The target is an ArsR family transcriptional regulator from a Nitrososphaeria archaeon.

Target sequence: MLENELIDRVADVLGALGNRTRLRIIKLIAETDRPLHIKALSRALKVRYSAIYRHVATLRKAGIVTVHEVGRSRVVALRHQKELDDLLKIATQFTK

Starting binder: MNLSNLTKEEFLALMEAFDAYMDAVESGEADTPPPELFRLVERLFERFAERYGEDEADRIFERLD

Here is the predicted structure of the unmutated complex.
Amino acid sequence: MLENELIDRVADVLGALGNRTRLRIIKLIAETDRPLHIKALSRALKVRYSAIYRHVATLRKAGIVTVHEVGRSRVVALRHQKELDDLLKIATQFTK
Amino acid sequence: MNLSNLTKEEFLALMEAFDAYMDAVESGEADTPPPELFRLVERLFERFAERYGEDEADRIFERLD
């Protein structure tokens, strides 16, 4: 049972996951099993750099990813990959 | 910056300029921007999505083809 104070934070997390492009970003990082440059995400998903940056910012604000500068690039890593994988696996039950 | 009066065309032009700038940064032709620029870009996307909807933002700004 969700505590009242957690409702808003959980809604933010689920809202950040509720976007096709953000799910594709998460899937690609998880499948690659290493942090990825925003430019690499942009190329792989065929999405503008600025749009990937915006989606990553939404994921970061929700606590789903971290973003780090490495040289001249910004790299994105999943914070809680196992828990996120479990959550998304459960979510697929609702698609059956 | 007052984002409430930007048109869709103006939002797209700013994002394309940011894309071009980041290409130059990653190629070594320009210096890494200050953190304030990244925060401005985040606000631009937030305002666009608030005004036109996230689905419309995805449709307009995500295409590379």
């Amino acid at each position: 049972m969700l505590e009242n104070e957690l409702i808003d934070r959980v809604a933010d997390v689920l809202g950040a996951l509720g976007n096709r492009t953000r799910l594709r970003i998460i899937k690609l990082i998880a499948e690659t099993d290493r942090p990825l440059h925003i430019k690499a995400l942009s190329r792989a998903l065929k999405v503008r750099y600025s749009a990937i940056y915006r989606h990553v910012a939404t994921l970061r604000k929700a606590g789903i990813v971290t973003v780090h500068e490495v040289g001249r690039s910004r790299v994105v890593a999943l914070r809680h990959q196992k828990e996120l994988d479990d959550l998304l696996k459960i979510a697929t039950q609702f698609t059956k | 910056m007052n984002l409430s009066n930007l048109t869709k065309e103006e939002f797209l032009a700013l994002m394309e300029a940011f894309d071009a700038y980041m290409d130059a940064v990653e190629s070594g032709e320009a210096d890494t921007p200050p953190p304030e620029l990244f925060r401005l870009v985040e606000r631009l996307f937030e305002r666009f999505a608030e005004r036109y909807g996230e689905d419309e933002a995805d449709r307009i700004f995500e295409r590379l083809d």

All structures and binding changes here are computed predictions, not measurements.

## Trial 1: Asp19Phe

The binder's Asp19, in helix 1, forms a salt bridge with the target's Arg48 and hydrogen-bonds to Ser50. Is Asp19Phe predicted to weaken or strengthen association?

It weakens it, and no reliable pose emerges. Phenylalanine offers neither charge nor hydrogen bonds, which this polar spot probably needs. The starting design stays.

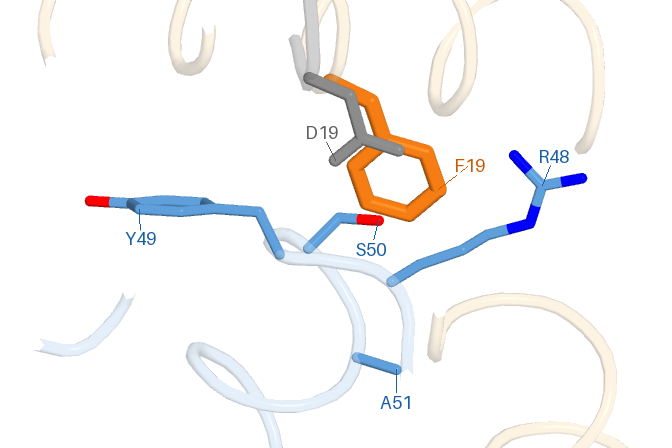
Asp19Phe laid onto the earlier pose near the target's Arg48 and Ser50, with the old side chain gray, the new one orange and target residues blue. Throughout, dashed lines are the polar contacts of just the one model drawn; some don't hold up in repeat predictions, and the text doesn't count them.

## Trial 2: Glu16Trp and Ile60Asp

The binder's Glu16 pairs with the target's Arg48, while Ile60 has no lasting contact. Assume Glu16Trp and Ile60Asp are introduced. Is binding predicted to drop?

No, it stays about level, and neither is kept. Trp16 only grazes Arg48, and Asp60 stays clear of the target. The Glu16 salt bridge appears dispensable, though new contacts elsewhere may compensate.

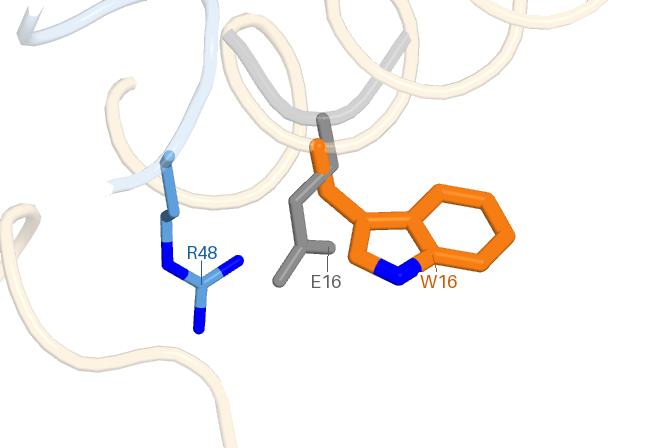
Glu16Trp beside the target's Arg48.

## Trial 3: Phe61Leu

The binder's Phe61, in helix 3, holds the target's Arg48 only through a backbone hydrogen bond. Does Phe61Leu compromise predicted recognition?

No, recognition improves greatly, making this the best design so far. Leu61 keeps that bond and also nestles against the target's Ser50, Ala51 and Arg54. A smaller, branched side chain probably fits this helical surface better than a rigid ring.

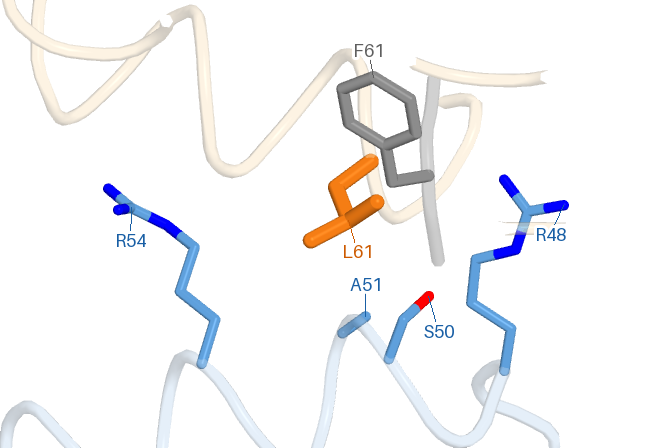
Phe61Leu with the target's Arg48, Ser50, Ala51 and Arg54.

## Trial 4: Met22Tyr and Phe45Lys

The binder's Met22 rests on the target's Tyr49, and Phe45, in helix 2, on Tyr53 and Arg54. Will Met22Tyr with Phe45Lys let the modelled binder engage more strongly?

No, far less strongly, with no dependable pose, so both are discarded. Lysine may be repelled by Arg54, or tyrosine may crowd Tyr49.

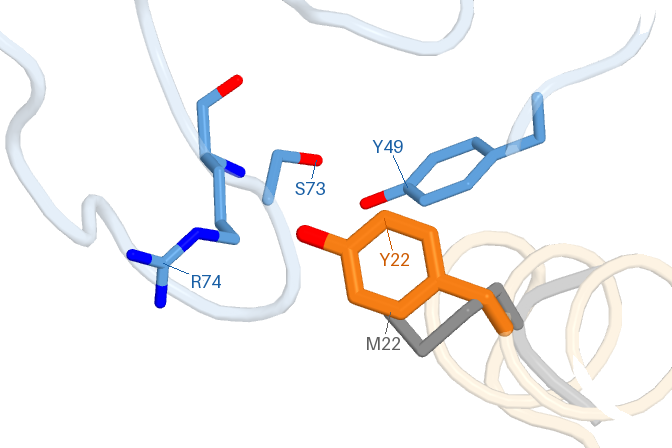
Met22Tyr laid onto the earlier pose near the target's Tyr49, Ser73 and Arg74.

## Trial 5: Ala49Val and Ala57Met

The binder's Ala49, in helix 2, and Ala57, in helix 3, only brush the target's Arg54. Do Ala49Val and Ala57Met weaken or strengthen the predicted association?

They strengthen it, and both are carried forward. The pose shifts, and Met57 lies against Arg54 while Val49 remains peripheral. Flexible methionine plausibly suits arginine's hydrocarbon stem, though neither substitution is tested alone.

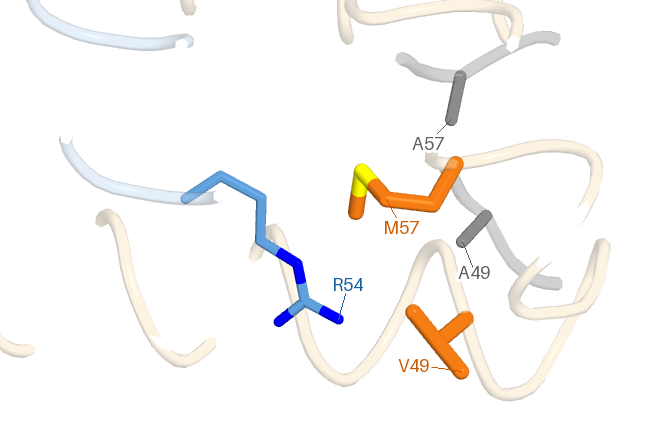
Ala57Met and Ala49Val around the target's Arg54.

## Trial 6: Thr32Pro and Asp65Asn

The binder's loop residue Thr32 touches the target's Arg72, and its terminal Asp65 touches Val47. With Thr32Pro and Asp65Asn, is binding predicted to drop?

No, it rises, and both join the best design so far. Those contacts persist, Asn65 hydrogen-bonds to the backbone of the target's Arg48, and the binder's Asp19 and Asp23 gain salt bridges to that arginine. Loop stiffening by proline and the new polar contacts may each contribute.

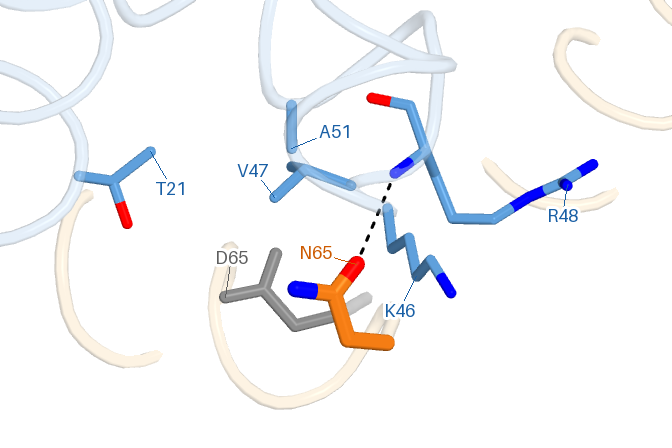
Asp65Asn near the target's Val47 and Arg48.

## Trial 7: Met15Pro and Glu62Tyr

The binder's Met15 leans on the target's Ser50, and Glu62 hydrogen-bonds to Thr21. Do Met15Pro and Glu62Tyr compromise modelled recognition?

Yes, severely, so both are dropped. The binder moves, and Pro15 scarcely meets the target, although Tyr62 hydrogen-bonds to the target's Thr21 and His55. Proline may distort helix 1, outweighing anything tyrosine adds.

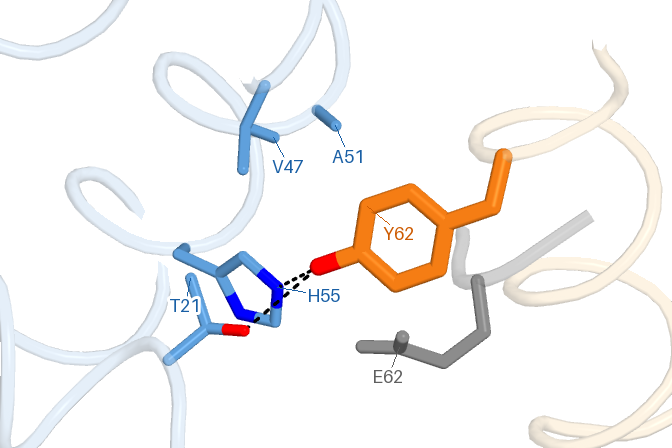
Glu62Tyr with the target's Thr21, Val47, Ala51 and His55.

## Trial 8: Glu42Gln and Met57Leu

The binder's Glu42 lies against and hydrogen-bonds to the target's Tyr53, while Met57 covers Arg54. Are Glu42Gln and Met57Leu expected to make engagement stronger?

No, much weaker, and neither is kept. Leu57 still meets Arg54, but Gln42 loses the hydrogen bond. A carboxylate may accept tyrosine's hydroxyl better than an amide does, though leucine could share the blame.

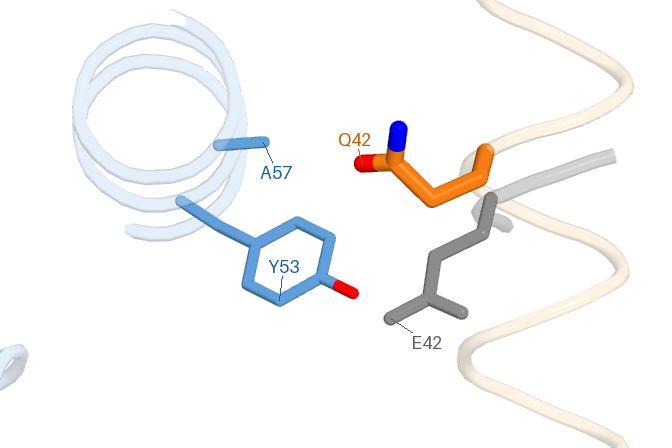
Glu42Gln near the target's Tyr53 and Ala57.

## Trial 9: Ala20Ile and Phe38Leu

The binder's Ala20 skims the target's Arg48, and Phe38, in helix 2, contacts Tyr49, Tyr53 and Arg74. Do Ala20Ile and Phe38Leu weaken or strengthen the computed association?

They weaken it and are set aside. Ile20 makes no lasting contact, and Leu38 retains only Tyr53. Leucine is probably too small to span this aromatic patch.

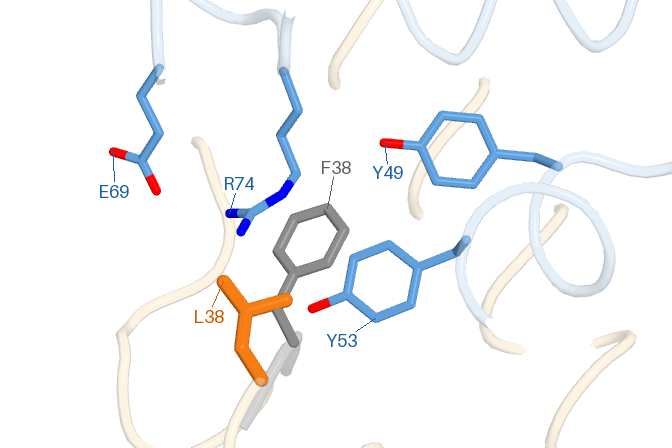
Phe38Leu with the target's Tyr49, Tyr53 and Arg74.

## Trial 10: Phe38Gln and Asp58Tyr

The binder's Phe38 sits on the target's tyrosine patch, and Asp58 forms a salt bridge with Arg22. Assume Phe38Gln and Asp58Tyr are introduced. Is binding predicted to drop?

Yes, sharply, so neither stays. In a shifted pose, Gln38 hardly reaches the patch and Tyr58 lies against the target's Arg54 and His55. Losing the aromatic packing and the charge pair could both hurt.

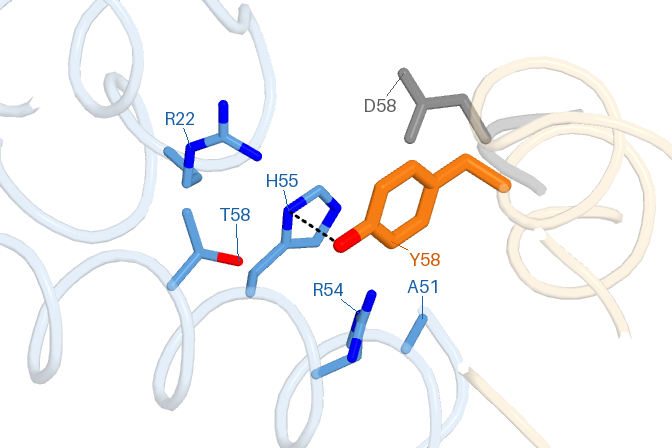
Asp58Tyr near the target's Arg22, Arg54 and His55, with the old binder laid onto the new pose.

## Trial 11: Asn65Gln

The binder's Asn65 touches the target's Val47 and hydrogen-bonds to the Arg48 backbone. Does Asn65Gln compromise predicted recognition?

No, recognition is essentially unaffected, and Asn65 stays. Gln65 makes only glancing contact, while the binder's Leu64 settles against Arg48. The terminal hydrogen bond seems replaceable.

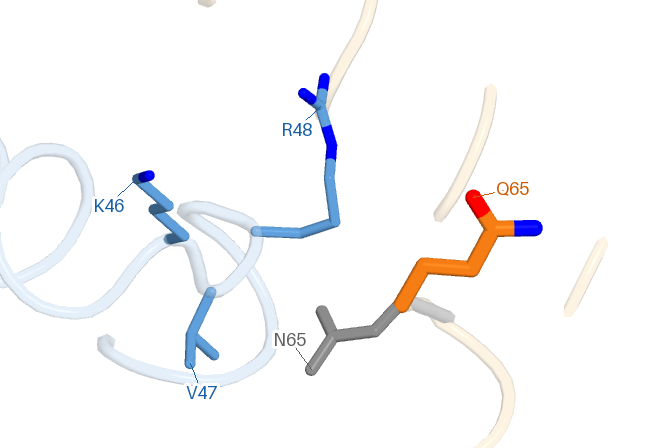
Asn65Gln beside the target's Lys46, Val47 and Arg48.

## Trial 12: Asp58Asn and Asn65Ser

The binder's Asp58 pairs with the target's Arg22, and Asn65 meets Val47 and Arg48. Will Asp58Asn with Asn65Ser let the modelled binder engage more strongly?

No, far less strongly, and both are rejected. Asn58 loses steady contact, while Ser65 keeps Val47 without the hydrogen bond. Since Gln65 gives up that bond harmlessly, the missing charge at position 58 is the likelier cause.

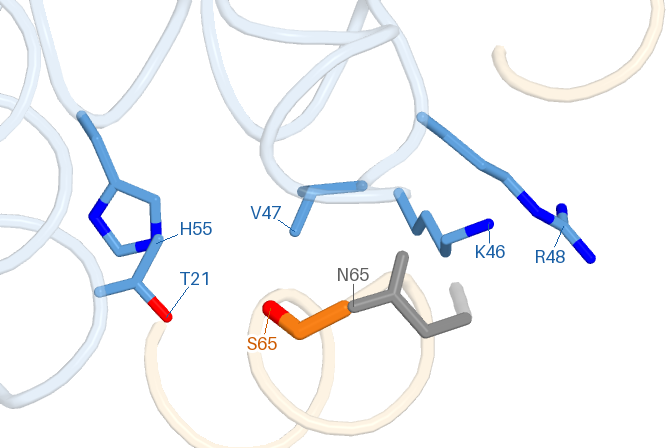
Asn65Ser near the target's Val47 and Arg48.

## Trial 13: Met57Tyr

The binder's Met57 lies along the target's Arg54. Does Met57Tyr weaken or strengthen the predicted association?

It weakens it greatly, so methionine stays. Tyr57 touches the target's Ala51 and Arg54, but the binder shifts and its Asp19 loses packing against Arg48 and Ser50. The bulky ring probably forces a poorer fit.

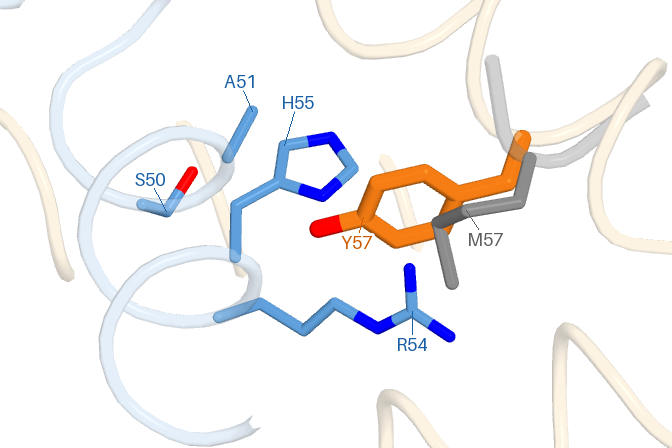
Met57Tyr near the target's Ala51 and Arg54, with the old binder laid onto the new pose.

## Trial 14: Ala20Gln

The binder's Ala20 has only faint contact with the target's Arg48. If Ala20Gln is introduced, is binding predicted to drop?

No, it stays roughly level, and alanine is retained. Gln20 finds no regular partner, suggesting this position lies outside the working interface.

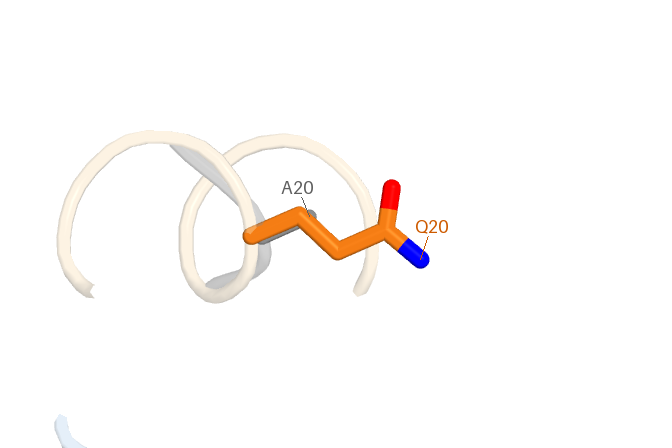
Ala20Gln, with no target residue close enough to draw.

## Trial 15: Phe45Glu and Asn65Met

The binder's Phe45 covers the target's Tyr53 and Arg54, while Asn65 meets Val47 and Arg48. Do Phe45Glu and Asn65Met compromise computed recognition?

Yes, badly, and both are dropped. The pose changes, neither new residue holds the target, and the binder's Phe38 and Val41 lose packing. Removing a nonpolar anchor from helix 2 is a plausible cause.

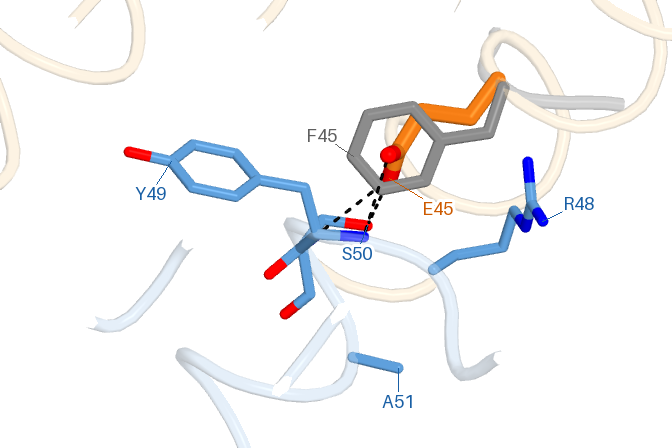
Phe45Glu near the target's Tyr49 and Ser50, with the old binder laid onto the new pose.

## Trial 16: Asp19Lys and Phe38Met

The binder's Asp19 bonds to the target's Arg48 and Ser50, and Phe38 spans Tyr49, Tyr53 and Arg74. Are Asp19Lys and Phe38Met expected to make engagement stronger?

No, much weaker, with no trustworthy pose, so neither is kept. Lysine likely repels Arg48, and methionine may fill the ring's place poorly.

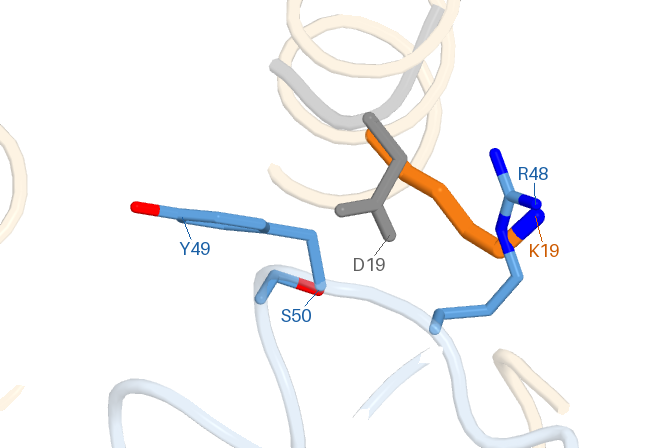
Asp19Lys laid onto the earlier pose near the target's Arg48, Tyr49 and Ser50.

## Trial 17: Phe45Asp

The binder's Phe45 rests against the target's Tyr53 and Arg54. Does Phe45Asp weaken or strengthen the modelled association?

It weakens it greatly, and phenylalanine stays. Asp45 gains a salt bridge with Arg54 but abandons Tyr53. A charge pair apparently cannot replace the ring's broad nonpolar contact.

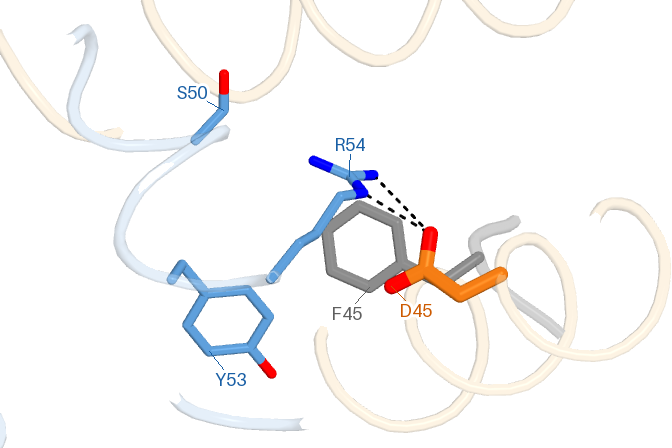
Phe45Asp with the target's Ser50, Tyr53 and Arg54.

## Trial 18: Phe45Trp and Met57Pro

The binder's Phe45 and Met57 both touch the target's Arg54, and Phe45 also meets Tyr53. Assume Phe45Trp and Met57Pro are introduced. Is binding predicted to drop?

Yes, steeply, so both are discarded. The binder repositions, Trp45 trades Tyr53 for the target's Ala51, and Pro57 loses contact. Tryptophan may be too large, and proline may disrupt helix 3.

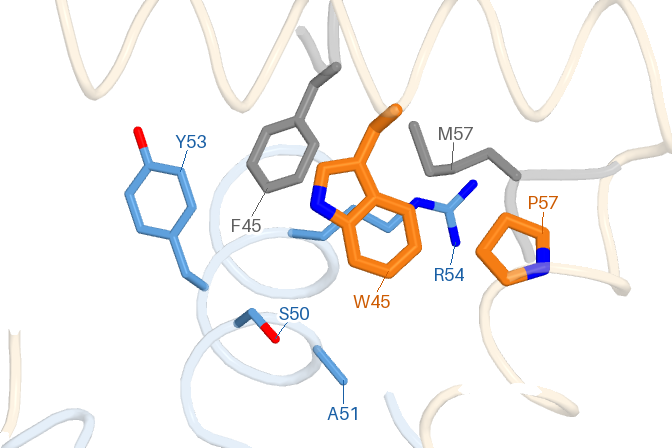
Phe45Trp and Met57Pro near the target's Ala51, Tyr53 and Arg54.

## Trial 19: Asp19Phe and Phe38Tyr

The binder's Asp19 grips the target's Arg48 and Ser50, while Phe38 contacts Tyr49, Tyr53 and Arg74. Do Asp19Phe and Phe38Tyr compromise predicted recognition?

Yes, severely, and neither is kept. In an altered pose, Phe19 lies on the target's Tyr49, Ser50 and Tyr53, while Tyr38 leaves the tyrosines and hydrogen-bonds to Glu69. As in trial 1, losing aspartate's polar bonds is probably costly.

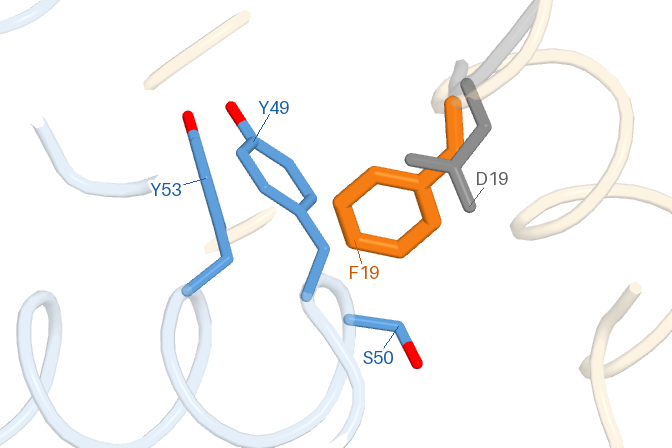
Asp19Phe near the target's Tyr49, Ser50 and Tyr53, with the old binder laid onto the new pose.

## What this target wants

The best design overall comes from trial 6 and carries Thr32Pro, Ala49Val, Ala57Met, Phe61Leu and Asp65Asn. It has a confidently modelled interface and is predicted to bind far better than the start.

Final binder: MNLSNLTKEEFLALMEAFDAYMDAVESGEADPPPPELFRLVERLFERFVERYGEDEMDRILERLN

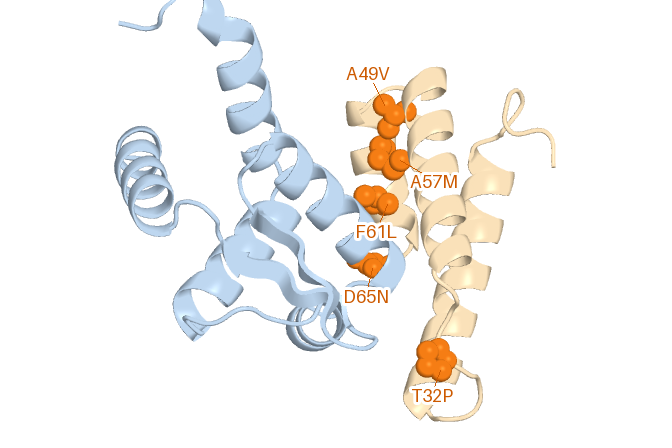
The final complex, with the target pale blue, the binder pale orange and the changed side chains as orange spheres.

The predictions favor nonpolar packing ringed by acidic side chains. On the binder, Phe38 and Phe45 cover the target's Tyr49, Tyr53 and nearby arginines, while Leu61 and flexible Met57 fit around Arg54. Asp19 anchors the target's Arg48 and Ser50. Paired substitutions suggest, less firmly, keeping the binder's Glu42 for the target's Tyr53 and Asp58 for Arg22. Binder positions 16, 20, 60 and 65 tolerate at least some change.

The predictions disfavor aromatic rings at binder positions 19, 57 and 61, charge at 45, and probably any loss of Phe38 or proline within a helix. New contacts alone are no guarantee: they appear to help when the existing anchors stay seated.